Nanobody variants against a SinR family protein

The target is a SinR family protein from Acinetobacter.

Target sequence: MANYLISYDLIGDKDYEKLFEAIKSIANGYSRPLKSVWIIGHKGEASDIVNALSRYIDNNDKLFVTLVTKDTSWTKTLKDSTREWLKKYIWL

Starting nanobody, numbered sequentially rather than by an antibody scheme: QLQLVESGGGLVQAGGSLRLSCTASGSTLAMGWFRQGPGKEREFVAVIGVSTGVTYYVDSVKGRFTISRDNAKNTLYLQMNSLKSEDTAVYYCAAKTEDDPYFAYWGKGTRVTVSS

In silico complex, binder last:
């Protein structure tokens, strides 16, 4: 089990709810600390996540996935629930 | 309460095939398969998004296992081909809803034994 950051630039006028449902579906634990950023638990590689999500974005959209380590930090302006999730599942 | 009932486990020789089924009693966002081998922790195998059809597999089963759903029967399947001894485990059906970022609902499991 590893944690991945998913970030995107959604350039099209597409309804991206299916992308968000797909992220929630493949994740084993997730948090959405920013509008364009998710952190998910996942056993595979970053490329597998990109491949699974690619059909839910347009060819002009950008998707970026990277491994998250314990050396992760955030501003105090994140939602309380998000900060608690990050402490529990990323720092520990 | 959402209930999940697995079936289809059994004894099979290495290189063989088996199909697992799991019937759900209600709506889900995603359904998946996990497994627990002897003396091991439960590990993820595969997931399918119910409305999206998105699939994801752990590397060790990729190309050999296929997850699918029959929406009319509310039934999840795992087609397991080219079985290996390391696939021996109790296989659990699991599900999540919109409100839970983790798989919150679990079946009791079905045993798969792969002999050489």
């Amino acid at each position: 089990m590893a944690n991945y950051l998913i970030s995107y630039d959604l350039i099209g006028d597409k309804d991206y709810e299916k992308l968000f449902e797909a992220i929630k579906s493949i994740a084993n634990g997730y948090s959405r600390p920013l509008k364009s950023v998710w952190i998910i638990g996942h056993k595979g590689e970053a490329s597998d996540i990109v491949n699974a999500l690619s059909r839910y974005i347009d060819n002009n959209d950008k998707l970026f996935v990277t491994l998250v380590t314990k050396d992760t930090s955030w501003t105090k302006t994140l939602k309380d629930s998000t900060r608690e999730w990050l402490k529990k599942y990323i720092w520990l | 309460q959402l209930q999940l009932v697995e079936s289809g486990g059994g004894l099979v020789q290495a290189g063989g095939s088996l199909r697992l089924s799991c019937t759900a009693s209600g709506s889900t966002l995603a359904m998946g398969w996990f497994r627990q081998g002897p003396g091991k922790e439960r590990e993820f195998v595969a997931v399918i998004g119910v409305s999206t059809g998105v699939t994801y597999y752990v590397d060790s089963v990729k190309g050999r296992f296929t997850i699918s759903r029959d929406n009319a029967k509310n039934t999840l399947y795992l087609q397991m081909n080219s079985l290996k001894s390391e696939d021996t485990a109790v296989y659990y059906c699991a599900a999540k809803t919109e409100d839970d970022p983790y798989f919150a609902y679990w079946g009791k499991g079905t045993r798969v034994t792969v002999s050489s």

All structures and effects on binding here are computed, not measured, and may be mistaken.

1. Ser51→Arg/Thr52→Val/Tyr102→Phe. In the binder's CDR2, Ser51 hydrogen-bonds to target Glu21, and Thr52 touches target Glu21 and Tyr56. In CDR3, Tyr102 lies against target Asn28, Gly29 and Tyr89 and hydrogen-bonds to Trp85. The model finds this design more likely to bind than the start, making it the reference, the best so far. The pose shifts: Arg51 forms a salt bridge with target Glu17, Val52 meets target Glu17, Lys18 and Glu21, and Phe102 keeps the ring's packing without the hydrogen bond. No single replacement can take the credit.

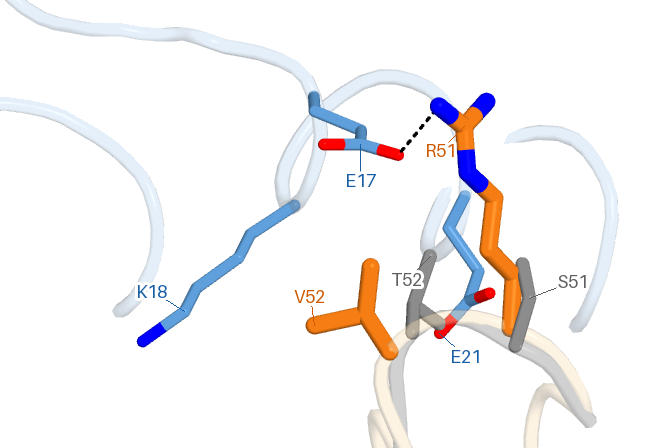
Thr52→Val and Ser51→Arg near target Glu17, Lys18 and Glu21, with the old binder laid onto the new pose, old side chains gray, new ones orange and target residues blue. Each close-up shows one of several predicted models, with close polar atoms joined by dashes; a bond that most other predictions lack is treated as absent in the text.

2. Lys96→Ser/Phe102→Val/Phe103→Leu. These are all CDR3 positions. Lys96 hydrogen-bonds to the backbone of target Lys24 and Ala27, Phe102 covers target Asn28, Gly29 and Tyr89, and Phe103 adjoins target Asn28. Binding becomes far less likely, by the model, and the reference stays. There is no dependable pose to inspect, and losing the amine or either ring could be responsible.

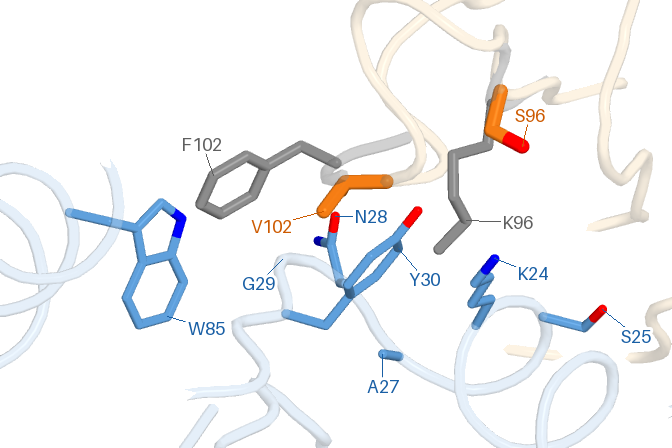
Phe102→Val and Lys96→Ser, laid onto the earlier pose near target Lys24, Ala27, Asn28 and Gly29.

3. Val54→Glu. This CDR2 valine nestles among target Lys18, Glu21, Ala22 and Tyr56. The design is predicted to be far less likely to bind and cannot be placed reliably. A carboxylate here would probably be partly buried and repelled by target Glu21.

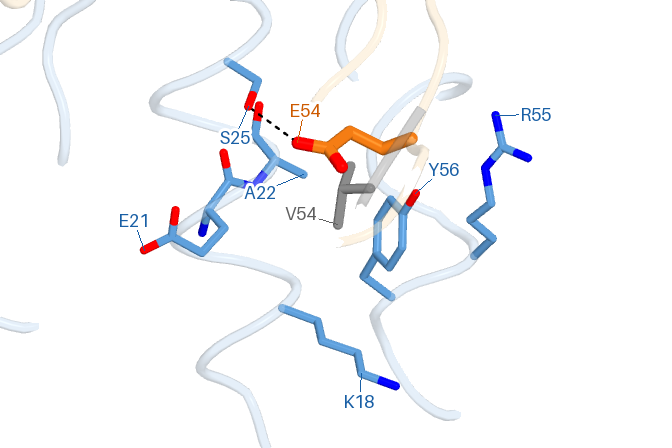
Val54→Glu among target Lys18, Glu21, Ala22 and Tyr56.

4. Gly49→Tyr/Gly53→Arg/Pro101→Gln. Gly49 grazes target Glu21 and Ser25, and Gly53 makes a backbone hydrogen bond to that glutamate. Pro101 rests on target Gly29 and Tyr30, bonding backbone to backbone with Gly29. The modelled chance of binding falls sharply, with no convincing pose. Large side chains may not fit at the glycines, or CDR3 may need proline's rigidity, but this design cannot separate the two.

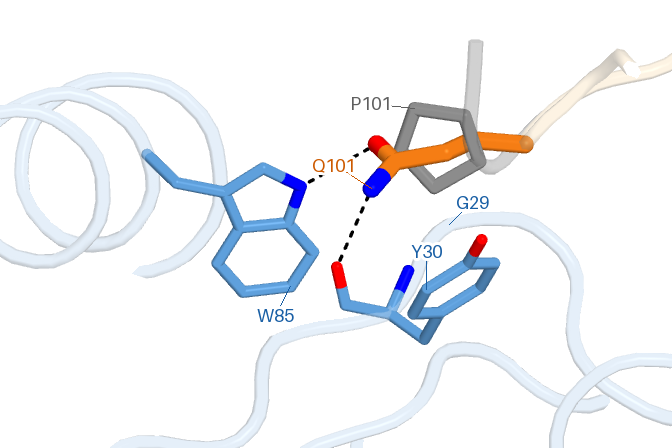
Pro101→Gln beside target Gly29, Tyr30 and Trp85.

5. Val47→Tyr. At the edge of CDR2, Val47 touches Ser25 on a target helix. By the model, the tyrosine version is much less likely to bind. No trustworthy complex emerges, plausibly because the ring needs more room than there is between the nanobody's body and the helix.

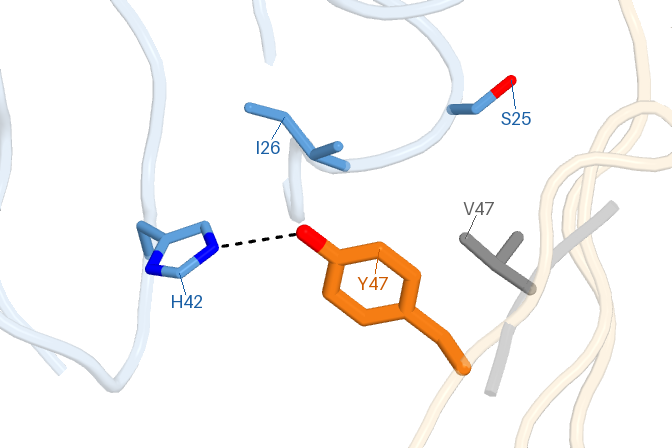
Val47→Tyr near target Ser25, Ile26 and His42.

6. Phe102→Leu. The binder's ring sits against target strand residues Asn28 and Gly29 and the helical Tyr89. Predicted binding is far less likely, and the pose becomes uncertain. Leucine is also hydrophobic, so shape may be the issue: a flat ring can lie over the exposed backbone of a glycine more closely than a branched chain can.

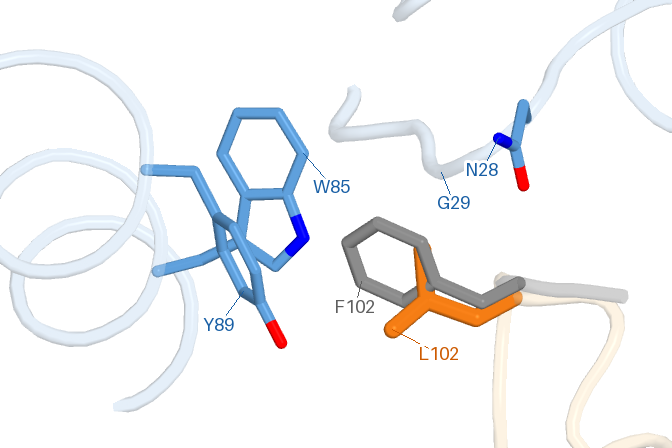
Phe102→Leu with target Asn28, Gly29, Trp85 and Tyr89.

7. Val52→Ser. Val52 leans on target Glu17, Lys18 and Glu21. The model rates this design less likely to bind than the reference. Ser52 adds hydrogen bonds to target Glu21 and Tyr56 but leaves Glu17, and the salt bridge from binder Glu41 to target Lys43 disappears. Hydrogen bonds must compete with water, so these may not repay the lost nonpolar surface.

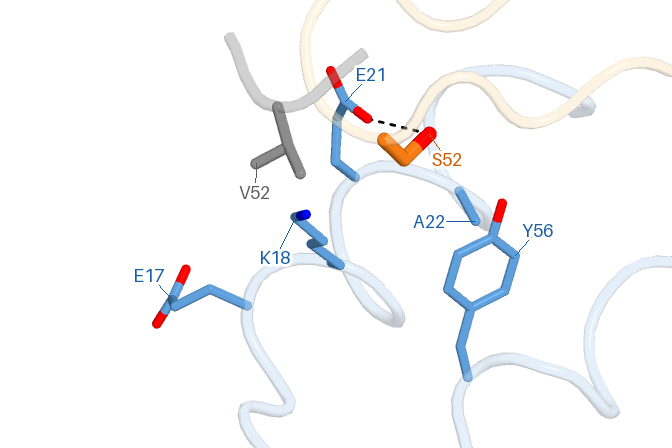
Val52→Ser beside target Glu17, Lys18, Glu21 and Tyr56.

8. Phe102→His. The replacement again concerns the ring on target Asn28, Gly29 and Tyr89. The predicted likelihood of binding is about unchanged, and the reference keeps phenylalanine. His102 contacts target Gly29, Trp85 and Tyr89. Set beside leucine, this suggests that a flat aromatic shape matters more here than hydrophobicity.

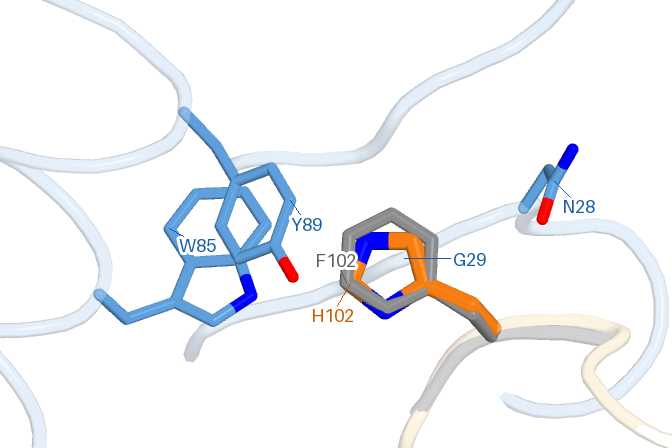
Phe102→His with target Asn28, Gly29, Trp85 and Tyr89.

9. Val52→Ile. The valine contacts target Glu17, Lys18 and Glu21, with a backbone hydrogen bond to the last. This design is more likely to bind, by the model, and becomes the reference. Ile52 keeps the same partners, while binder Leu29 gains target Tyr30 and binder Lys96 gains target Ser25. The extra carbon may better cover the nonpolar stems of the charged target side chains, although the unchanged partners leave that unproven.

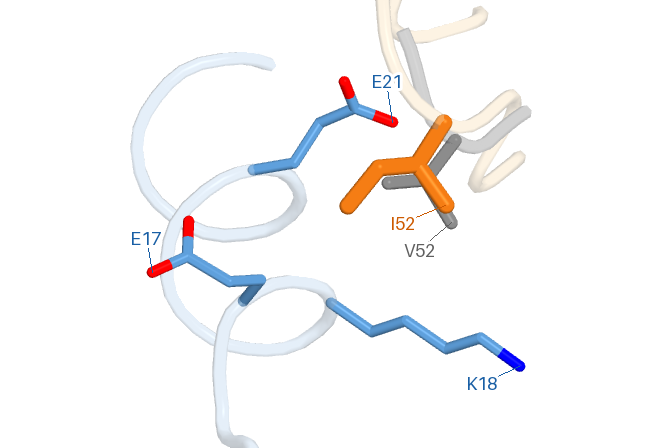
Val52→Ile against target Glu17, Lys18 and Glu21.

10. Tyr56→Leu. The binder's Tyr56, at the far end of CDR2, touches target Ile26 and Ala52. The modelled chance of binding rises, so Leu56 is carried into a new reference. Leucine contacts target Ile26, His42 and Asp48, and binder Val47 moves from target Ser25 to Ile26. A smaller hydrophobic side chain may let this face settle around target Ile26, even though binder Glu41 loses its salt bridge.

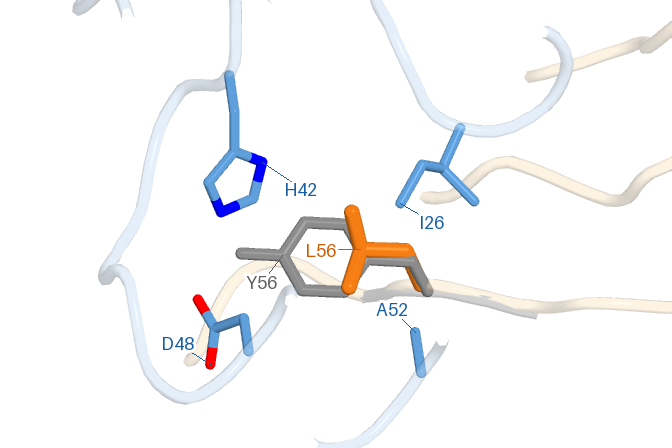
Binder Tyr56→Leu near target Ile26, His42, Asp48 and Ala52, with the old binder laid onto the new pose.

11. Phe102→Gly. In the current reference, the ring reaches target Asn28, Gly29, Trp85 and Tyr89. Without it, the nanobody is predicted to be less likely to bind. Gly102 only brushes target Gly29, and binder Phe103 loses its backbone hydrogen bond to target Asn28. Lost ring packing is the probable cause. The contacts don't explain why leucine cost more, though it was tried on a different reference.

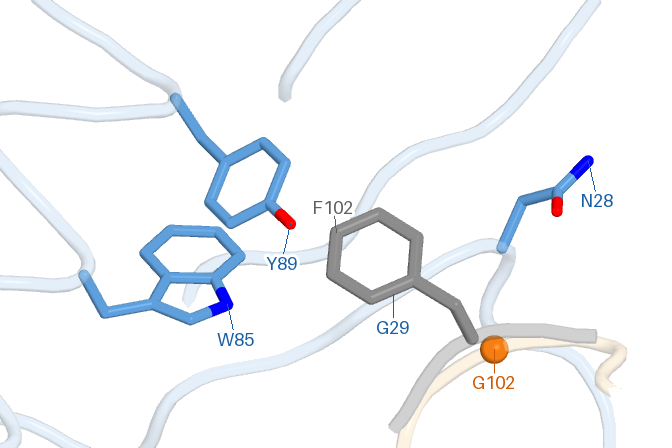
Phe102→Gly with target Asn28, Gly29, Trp85 and Tyr89.

12. Val54→Met. Val54 now occupies a hydrophobic patch formed by target Ala22, Ile26, Ala52 and Tyr56. The model makes binding far less likely. Met54 misses target Ala52, and binder Ile52 loses the packing and backbone hydrogen bond it has with target Tyr56 in the reference. Together with the glutamate result, this suggests a tight site suited to a short, nonpolar side chain.

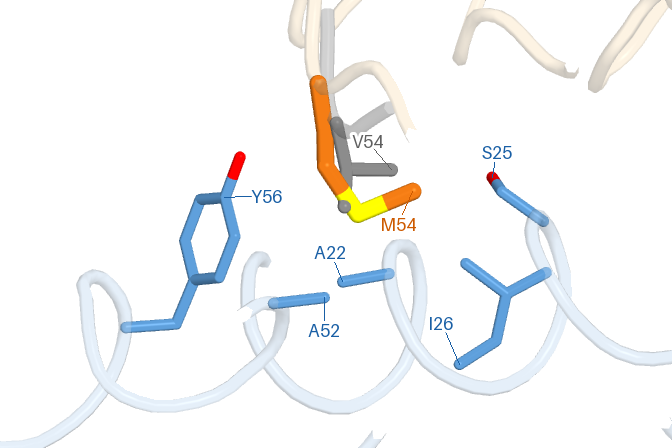
Val54→Met among target Ala22, Ile26, Ala52 and Tyr56.

13. Arg51→Asn. In this reference, Arg51 lies against target Glu21 and forms a salt bridge with it. The two designs are about equally likely to bind, by the model, and arginine stays. Asn51 hydrogen-bonds to the same glutamate, while binder Phe103 loses its backbone bond to target Asn28. A neutral polar partner for Glu21 seems sufficient.

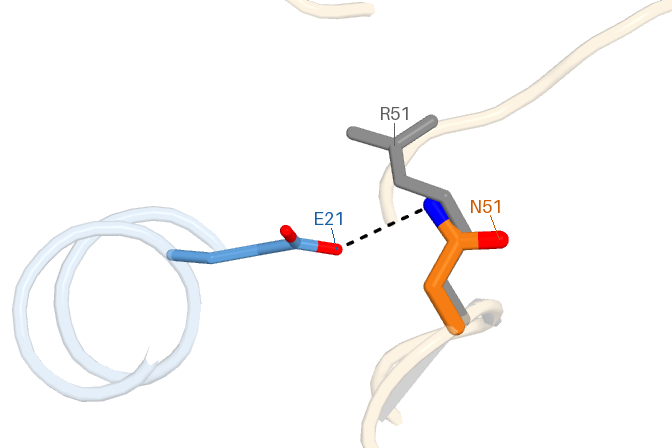
Arg51→Asn beside target Glu21.

14. Lys96→Glu. The lysine donates hydrogen bonds to the backbone of target Lys24 and Ala27, where a helix ends. The computed likelihood of binding drops steeply, and no reliable placement is found. Carbonyl oxygens exposed at a helix's C-terminal end favor a positive donor, so glutamate probably both removes the bonds and adds repulsion.

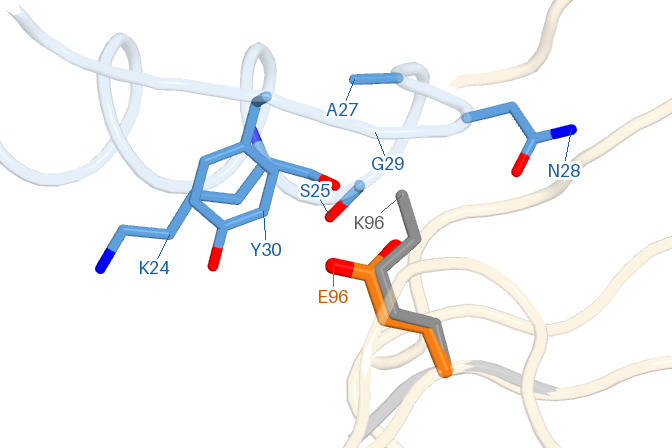
Lys96→Glu, laid onto the earlier pose near target Lys24, Ser25 and Ala27.

15. Phe103→Ser. Phe103 rests against target Asn28 and makes a backbone hydrogen bond to it. Serine leaves the design far less likely to bind in the model. Ser103 has no persistent target contact, and binder Leu29 loses target Glu21. The backbone bond also vanished in design 13 at little cost, so the ring probably matters more, through packing or by supporting CDR3's shape.

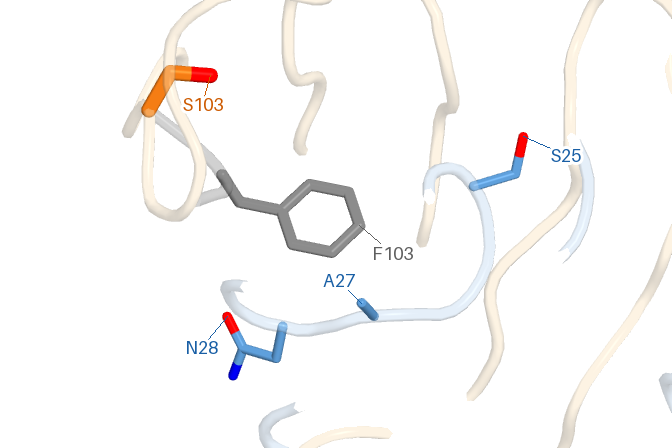
Phe103→Ser near target Ser25, Ala27 and Asn28.

16. Leu29→Ile/Val47→Ile/Gly49→Asp. Leu29 in CDR1 contacts target Glu21 and Lys24, Val47 meets target Ile26, and Gly49 skims target Ser25. This combination is predicted to be much less likely to bind. Ile29 makes only faint contact with target Ser25, Ile47 keeps target Ile26, and Asp49 hydrogen-bonds to target Ser25 while crowding Glu21. Repulsion between the acids and lost leucine packing are both plausible causes, but neither is isolated.

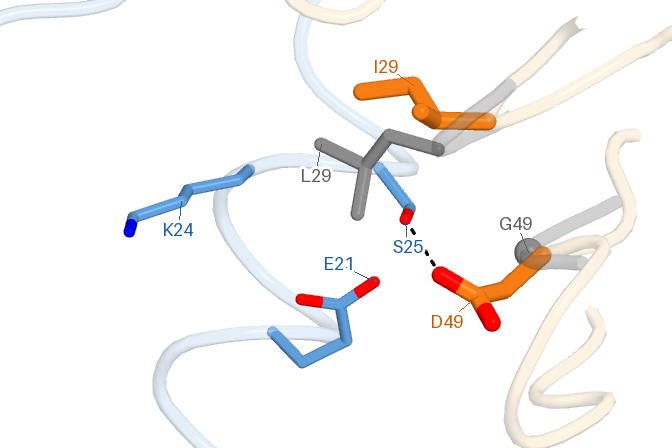
Gly49→Asp and Leu29→Ile near target Glu21, Lys24 and Ser25.

The best overall is design 10, which carries Ser51→Arg/Thr52→Ile/Tyr56→Leu/Tyr102→Phe relative to the start. By the model it is far more likely to bind than the starting nanobody, with moderate confidence in its interface.

Its sequence: QLQLVESGGGLVQAGGSLRLSCTASGSTLAMGWFRQGPGKEREFVAVIGVRIGVTLYVDSVKGRFTISRDNAKNTLYLQMNSLKSEDTAVYYCAAKTEDDPFFAYWGKGTRVTVSS

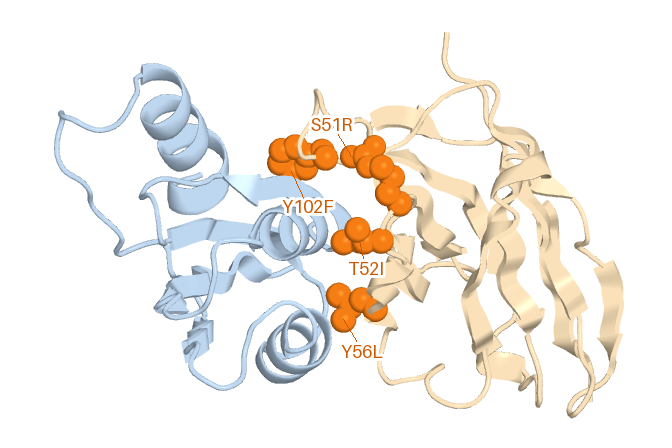
The whole final complex, with the target pale blue, the binder pale orange and side chains that differ from the start as orange spheres.

The predictions favor a binder that fits nonpolar side chains closely against the target helix carrying Glu21 to Ile26. On the binder, that means valine at 47 and 54, leucine at 56, and isoleucine at 52 in preference to valine or serine. Position 51 can meet target Glu21 with either arginine or asparagine.

In CDR3, they favor Lys96 donating hydrogen bonds to the end of that helix, a flat ring such as phenylalanine or histidine at 102 over target Gly29, and Phe103 beside target Asn28. Binder Leu29 and Pro101 also carry contacts, though each was only replaced in combination.

The predictions argue against acids at binder positions 54 and 96, tyrosine at 47, methionine at 54, and removing the ring at 102 or 103. Replacing binder Gly49 or Gly53 also looks risky, on the weaker evidence of combined replacements.